Client: A helical phenylalanine, with acidic residues nearby, marks this site on an antibiotic biosynthesis monooxygenase from Halobacteria. What suits it?

Target: MSGNGADDGDDLIVRVWHGWTDPEDADAYEQFLADPDDGLLATMSGEGFLGSDLLRRDAGEEVEFVTQIWFSNYDAVREFAGENYENAHVPEPARELLARWDDEATHYHCRASQRR

Starting nanobody: QVQLVETGGGLVQPGGSLRLSCTASGFTFEDAIMNWVRQAPGKGLEWLSRIYEIIDSIKYADSVKGRFTISRDNAKNTLYLQMNSLQPDDTAVYFCARGFMLDSGKVPRKVSWGQGTQVTVSS

Backbone model:
């Protein structure tokens, strides 16, 4: 039994990815992701998918978006993104709205969380 | 060189039906978000419906929900709008559009448009 890796199965995993739009495209990109009825984030599902957050920062000449997708473990990450899960898949409508984006998503173990 | 060509408009009596078609070229049709939009005389653009097949998503504006049906045929690169129970208020030029569109009528710069087809609902 490989017990040395068992503790990472207790941590939630957050998948973090960054994209940037020109200012005039930012609202459309946000709605494409976050529309409560048919936004890309709202349609995500699956065992081990726990939810998502969309963060936005308006920075003058560009607007930065950060997606944080929460999973119960890396098996759920692989179900969502495939075995080469660090590579980002950017769907065509998103490519038309984004000015630039990261080639990879970064994954973190959630070690502590407090919400008030 | 995105091209979108709408057909199927015309004159129809209240309560009637029409089916609009939009033939697409110059892009990978099945990967795109496709929309129907209309502009009534003297009015702004009204977004009606979109389809994004990759996530099995179809959305309708409340004004047409239950009467209009969006569909697509990827083998023919054609988008359809089946319009039933047409009323005079549906009189407009109807456009198909490629790309994500805001429900508010704000349009990103990269949306591609067709030329439109006139639908007139009148006795």
């Amino acid at each position: 039994m490989s017990g040395n890796g068992a503790d990472d199965g207790d941590d939630l995993i957050v998948r973090v990815w960054h994209g940037w739009t020109d200012p005039e495209d930012a609202d459309a990109y946000e709605q494409f992701l976050a529309d409560p009825d048919d936004g890309l984030l709202a349609t995500m599902s699956g065992e081990g998918f726990l939810g998502s957050d969309l963060l936005r920062r308006d920075a003058g000449e560009e607007v930065e978006f950060v997606t944080q997708i929460w999973f119960s473990n890396y098996d759920a990450v692989r179900e969502f993104a495939g075995e080469n899960y660090e590579n980002a898949h950017v769907p065509e409508p998103a490519r038309e709205l984004l000015a630039r984006w990261d080639d990879e998503a970064t994954h973190y173990h959630c070690r502590a969380s407090q919400r008030r | 060189q995105v091209q979108l060509v709408e057909t199927g408009g015309g004159l129809v009596q209240p309560g009637g039906s029409l089916r609009l078609s939009c033939t697409a070229s110059g892009f990978t049709f099945e990967d795109a978000i496709m929309n129907w939009v209309r502009q009534a005389p003297g009015k702004g653009l009204e977004w009606l419906s979109r389809i994004y097949e990759i996530i099995d998503s179809i959305k309708y504006a409340d004004s047409v929900k239950g009467r209009f049906t969006i569909s697509r045929d990827n083998a023919k690169n054609t988008l359809y709008l089946q319009m039933n129970s047409l009323q005079p208020d549906d009189t407009a030029v109807y456009f198909c559009a490629r790309g994500f569109m805001l429900d508010s009528g704000k349009v990103p710069r990269k949306v591609s448009w067709g030329q439109g087809t006139q639908v007139t609902v009148s006795s």

Consultant: The structures and outcomes here are all computed, with no experimental support. Numbering is sequential along each chain, with no antibody scheme. Edited residues belong to the binder, and the partners they touch belong to the target.

Client: The first step pairs Ile33→Asp in CDR1 with Leu102→Gln in CDR3. Ile33 rests on Phe32 and Pro93, and Leu102 on Asp27, Ala28 and Gln31.

Consultant: Against the start, this is computed to be strongly unfavorable. No reliable pose emerges. Polar replacements probably spoil hydrophobic packing, though neither can be blamed alone.

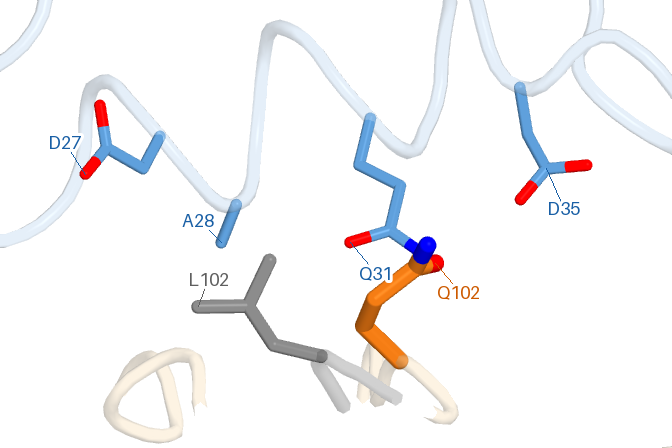
Leu102→Gln is overlaid on the earlier pose near target Asp27, Ala28 and Gln31, with the old side chain gray, the new orange and target residues blue. The close-ups each come from a single predicted structure, whose polar contacts are dashed; the text follows the consensus of the predictions, so the two can differ.

Client: What about Arg109→His in CDR3? The arginine forms salt bridges with Asp22 and Glu24.

Consultant: It is computed to be neutral, so the start remains the running best. Histidine hydrogen-bonds to Glu24 and Asp25, perhaps offsetting the lost bridges.

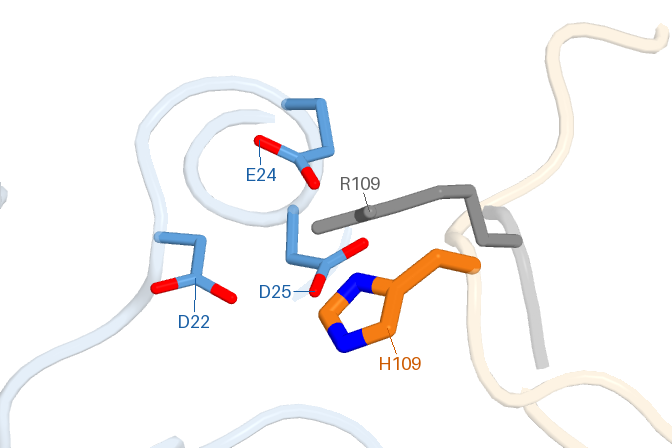
Arg109→His appears with target Asp22, Glu24 and Asp25.

Client: Arg50 in CDR2 bridges to Asp35 and Asp38. How does Arg50→Glu fare?

Consultant: The edit is computed to be highly unfavorable. The nanobody has no convincing placement, plausibly because an acid now faces two acids.

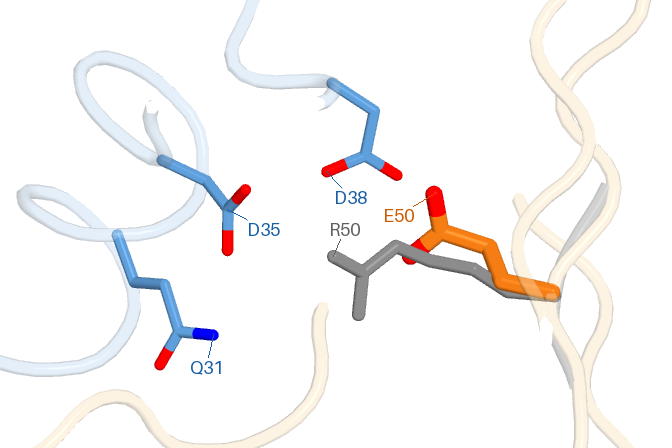
Arg50→Glu is overlaid on the earlier pose beside target Asp35 and Asp38.

Client: And Gly99→Arg in CDR3, where glycine grazes Glu96?

Consultant: That is computed to be strongly unfavorable. The pose becomes uncertain; despite the attractive charge, there may be no room for arginine.

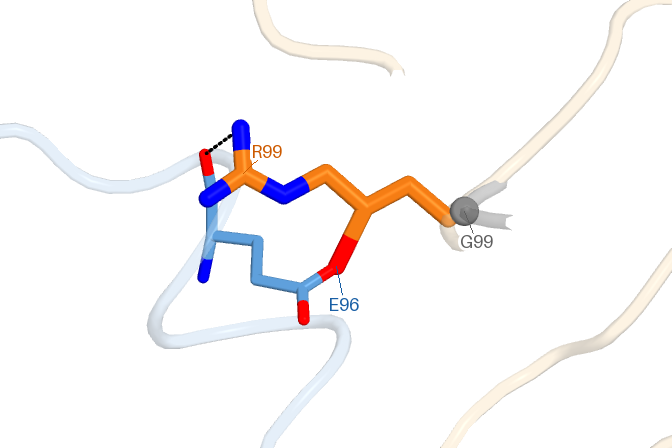
Gly99→Arg is shown with target Glu96.

Client: What does Arg50→Tyr do, replacing the partner of Asp35 and Asp38?

Consultant: It is computed to be very unfavorable, with no dependable pose. A neutral ring presumably cannot replace the charge pairing.

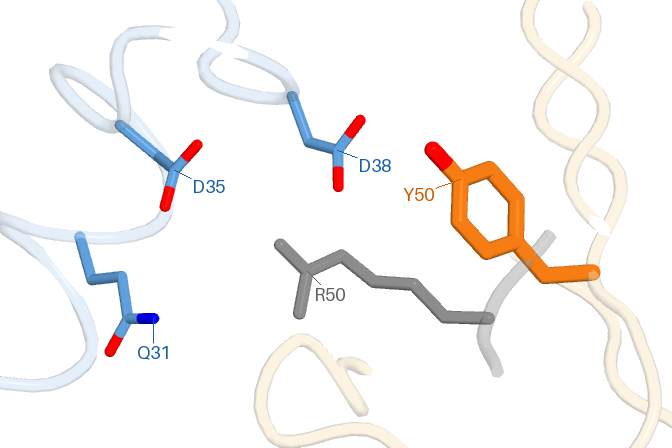
Arg50→Tyr appears beside target Gln31, Asp35 and Asp38.

Client: Next come Ile55→Arg in CDR2 and Arg109→Ser. Ile55 lies against Leu40 and Thr43, while Arg109 pairs with Asp22 and Glu24.

Consultant: Together they are computed to be favorable, and both enter the running best. Arg55 keeps the Leu40 contact and hydrogen-bonds to Thr43, while Ser109 bonds to Asp25 through side chain and backbone. Binder Tyr52 loses touch with Phe32. The new hydrogen bonds may explain the gain, but the credit cannot be divided.

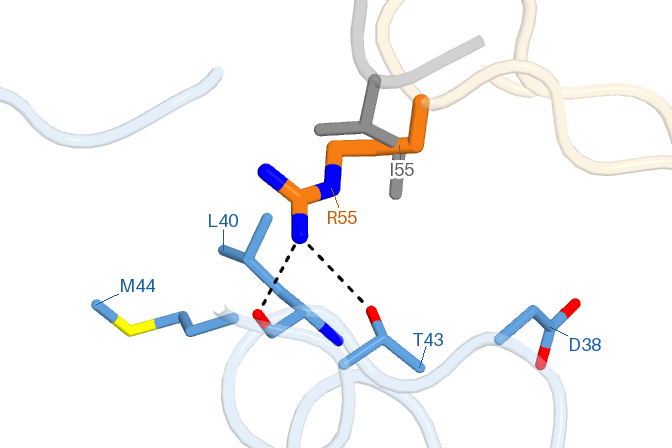
Ile55→Arg is shown with target Leu40 and Thr43.

Client: Tyr52 in CDR2 now leans only on Pro93. What about Tyr52→Val?

Consultant: This step is computed to be strongly unfavorable. No trustworthy pose remains, suggesting that valine is too short to fill the ring's place.

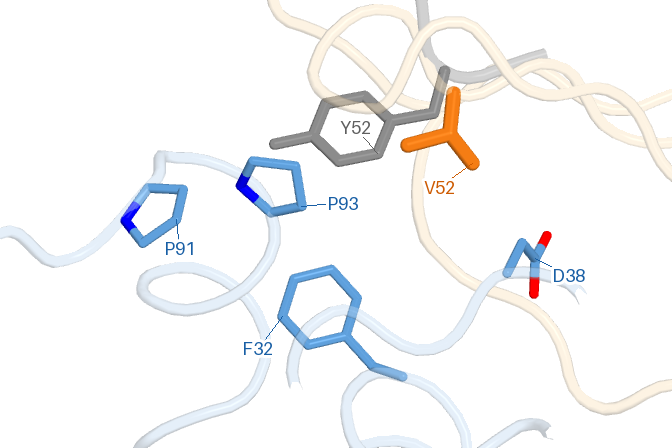
Tyr52→Val appears with target Phe32, Pro91 and Pro93.

Client: How about Asp31→Tyr with Ile33→Leu, both in CDR1? Asp31 skims Glu92 and Pro93, and Ile33 sits on Phe32 and Pro93.

Consultant: The pair is computed to be highly unfavorable. Both positions keep their partners, so the contacts do not explain it.

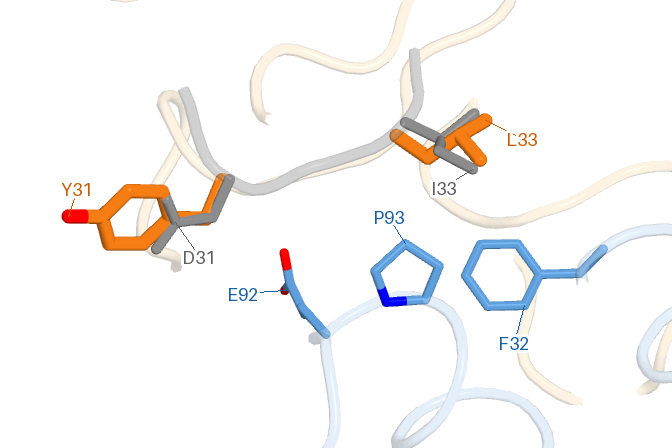
Asp31→Tyr and Ile33→Leu appear with target Phe32, Glu92 and Pro93.

Client: And Arg55→Leu with Arg98→Asn? Arg55 meets Leu40 and Thr43, while Arg98 in CDR3 bridges to Glu92 and Glu96.

Consultant: These are computed to be unfavorable. Leu55 retains only Leu40, and Asn98 merely brushes Glu96. Binder Tyr52 regains Phe32, but binder Arg50 loses Asp35. The lost polar contacts probably account for the decline.

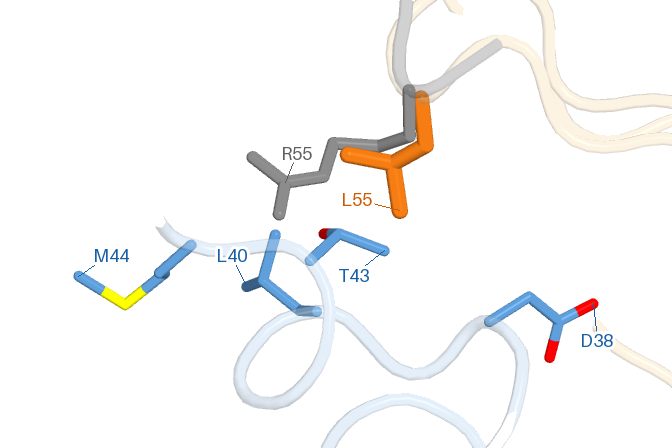
Arg55→Leu is drawn beside target Leu40 and Thr43.

Client: What of Ile33→Leu alone, at the contact with Phe32 and Pro93?

Consultant: It is computed to be favorable and joins the running best. Leucine keeps both partners, and binder Tyr52 returns to Phe32, suggesting a better joint fit. That points to Asp31→Tyr, alone or through the combination, as the earlier problem.

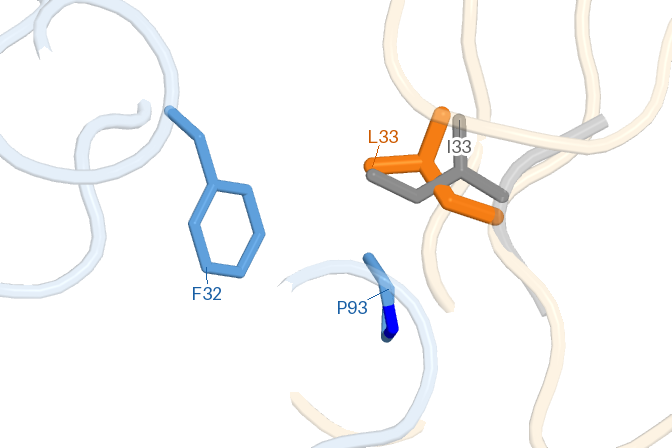
Ile33→Leu appears with target Phe32 and Pro93.

Client: Arg55 now lies against Leu40 and hydrogen-bonds to its backbone and to Thr43. What does Arg55→Met do?

Consultant: The edit is computed to be unfavorable. Methionine preserves the packing but makes neither hydrogen bond. A new bond from binder Ser57 to Asp38 apparently falls short of compensating.

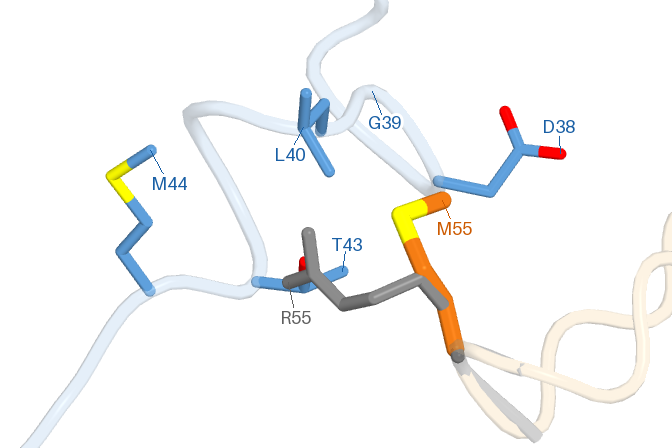
Arg55→Met is shown with target Asp38, Leu40 and Thr43.

Client: Then Arg55→Ile with Pro108→Gly? Arg55 holds Leu40 and Thr43, and Pro108 in CDR3 touches Ala28 and Leu97.

Consultant: This combination is computed to be unfavorable. Ile55 only rests on Thr43, and Gly108 grazes Glu24 and Asp25. Lost hydrogen bonds and proline packing may outweigh gains elsewhere, including a salt bridge from binder Lys110 to Asp25.

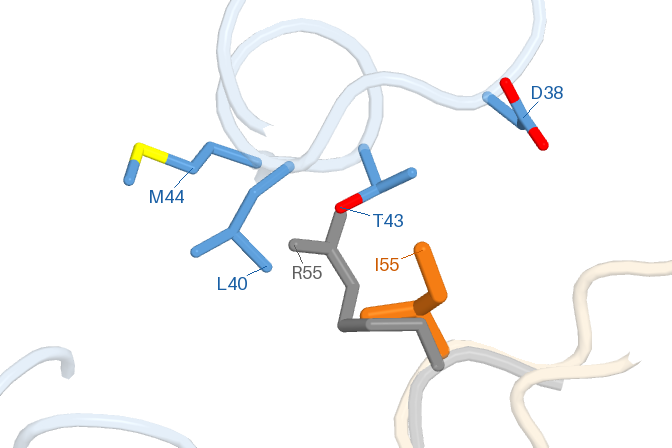
Arg55→Ile appears beside target Leu40 and Thr43.

Client: What happens with Arg50→Lys, at the bridges to Asp35 and Asp38?

Consultant: Although it keeps the charge, it is computed to be strongly unfavorable. Lysine bridges only to Asp38, and binder Asp103 loses its hydrogen bond to Gln31. Arginine's broad guanidinium group seems necessary to span both acids.

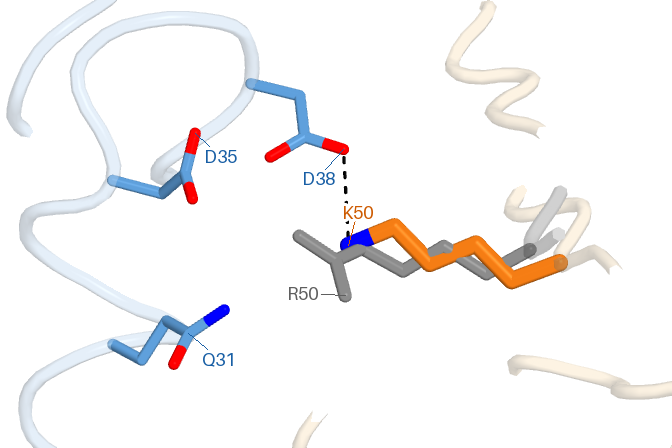
Arg50→Lys is drawn with target Gln31, Asp35 and Asp38.

Client: And Arg50→Tyr on this running best, facing those same aspartates?

Consultant: Again it is computed to be very unfavorable, without a credible pose. The intervening gains apparently cannot cover for those salt bridges.

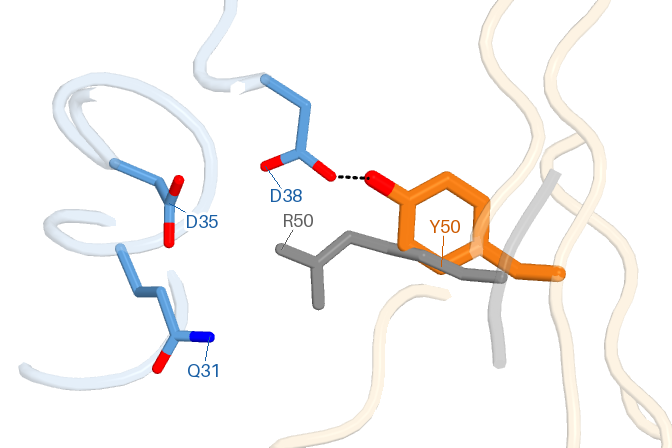
Arg50→Tyr is shown near target Asp35 and Asp38.

Client: Arg98 pairs with Glu92 and Glu96. How does Arg98→Tyr compare?

Consultant: It is computed to be about neutral, and Arg98 stays. Tyrosine lies against Glu92 and hydrogen-bonds to it, which may repay the lost charge pairing.

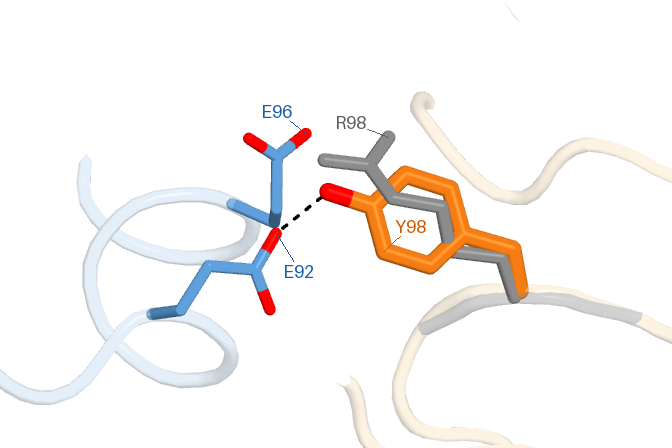
Arg98→Tyr appears with target Glu92 and Glu96.

Client: Consider Arg55→Leu with Pro108→Gly. The arginine engages Leu40 and Thr43, the proline Ala28 and Leu97.

Consultant: That step is computed to be highly unfavorable. Leu55 touches only Leu40 and Gly108 has no lasting partner, although binder Lys110 again reaches Asp25. Weakening two separate contact points probably adds up, and glycine may also loosen CDR3.

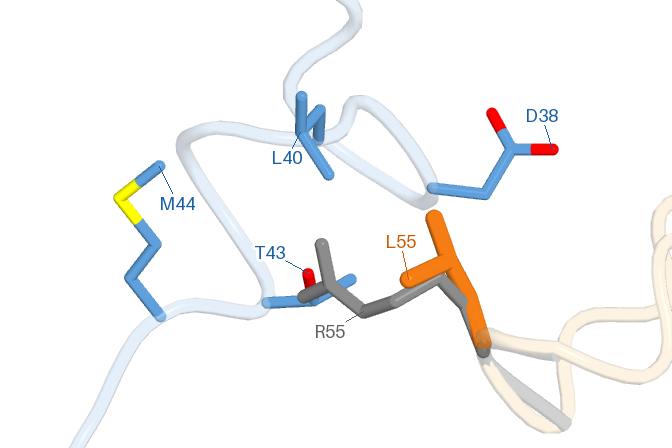
Arg55→Leu is shown near target Leu40 and Thr43.

Client: What about Asp56→Gly in CDR2? The aspartate has no consistent target contact.

Consultant: It is computed to be favorable and is carried into the running best. Glycine has no partner either, so contacts offer no explanation. Removing negative charge near an acidic surface could help, as could a more relaxed loop backbone.

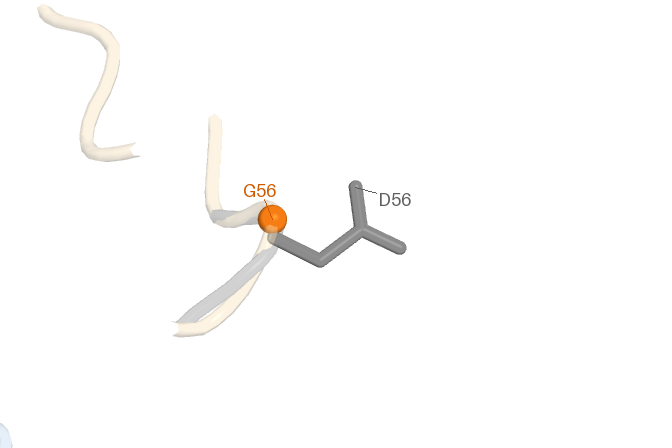
Asp56→Gly appears with no target residue near enough to draw.

Client: And Tyr52→Trp with Ser57→Gly? Tyr52 covers Phe32 and Pro93, while Ser57 just brushes Asp38.

Consultant: Together they are computed to be strongly unfavorable. Trp52 adds Leu40 and Pro91, Gly57 still skims Asp38, and binder Phe100 gains Leu97. The extra contacts leave the result unexplained; ring bulk or a slacker loop might be responsible.

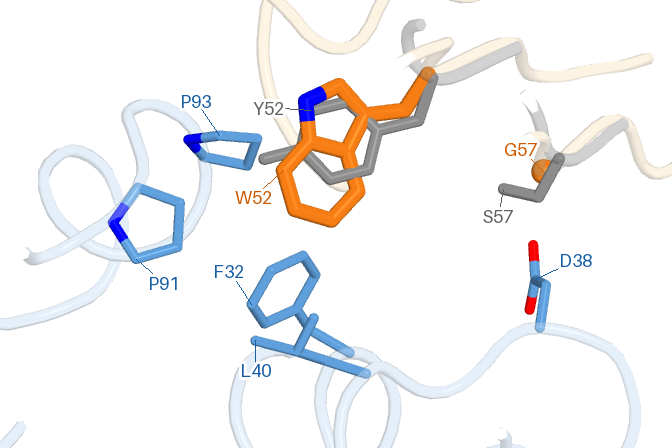
Tyr52→Trp and Ser57→Gly appear with target Phe32, Asp38, Leu40, Pro91 and Pro93.

Client: How about Arg50→Val with Arg55→Leu? Arg50 bridges to Asp35 and Asp38, and Arg55 bonds to Leu40 and Thr43.

Consultant: The pair is computed to be very unfavorable. The pose shifts, leaving Val50 without a stable partner and Leu55 against Leu40, Met44 and Phe80. The arginines probably help set the nanobody's orientation.

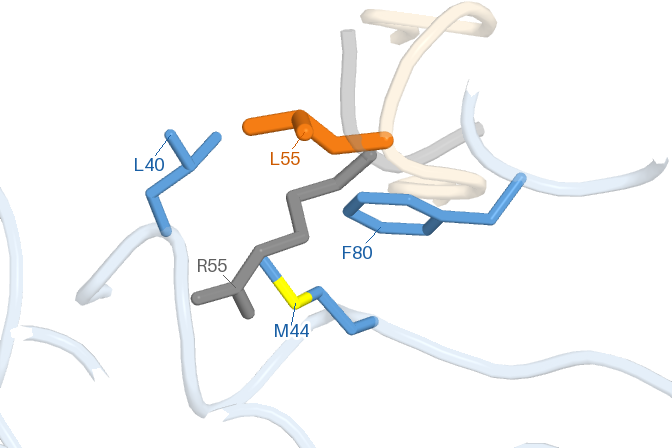
Arg55→Leu appears near target Leu40, Met44 and Phe80, with the old binder overlaid on the new pose.

Client: Which design is best overall?

Consultant: The one carrying Ile33→Leu, Ile55→Arg, Asp56→Gly and Arg109→Ser. It is computed to be far more favorable than the start, with moderate confidence in its predicted interface.

Its sequence: QVQLVETGGGLVQPGGSLRLSCTASGFTFEDALMNWVRQAPGKGLEWLSRIYEIRGSIKYADSVKGRFTISRDNAKNTLYLQMNSLQPDDTAVYFCARGFMLDSGKVPSKVSWGQGTQVTVSS

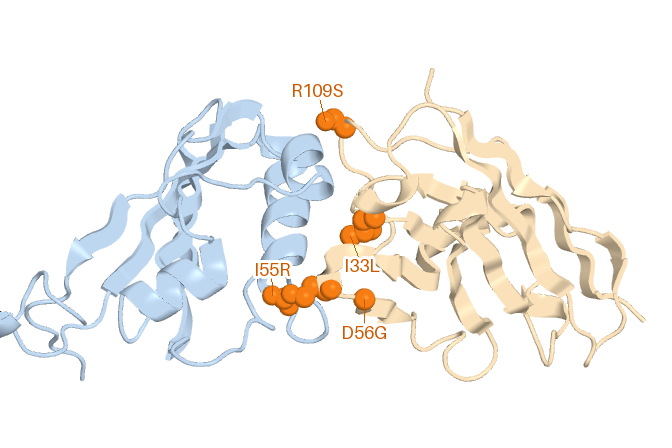
The whole final complex shows the target in pale blue and the binder in pale orange, with side chains that differ from the start as orange spheres.

Client: So what does this target want from a binder?

Consultant: The predictions favor a fitted hydrophobic center with positive charge around it. Binder Leu33 and Tyr52 cover target Phe32 and Pro93, while binder Phe100, Leu102 and Pro108 extend the packing around target Ala28. Binder position 50 needs arginine to span target Asp35 and Asp38, with binder Lys59 meeting the same acidic loop. Position 55 also prefers arginine, which offers both packing and hydrogen bonds at target Leu40 and Thr43.

Binder positions 98 and 109 accept uncharged hydrogen-bonding side chains, and glycine suits 56. The predictions argue against replacing Arg50, even with lysine, making the hydrophobic center polar, or shrinking Tyr52 to valine. They also disfavor arginine at 99 and, probably, tyrosine at 31.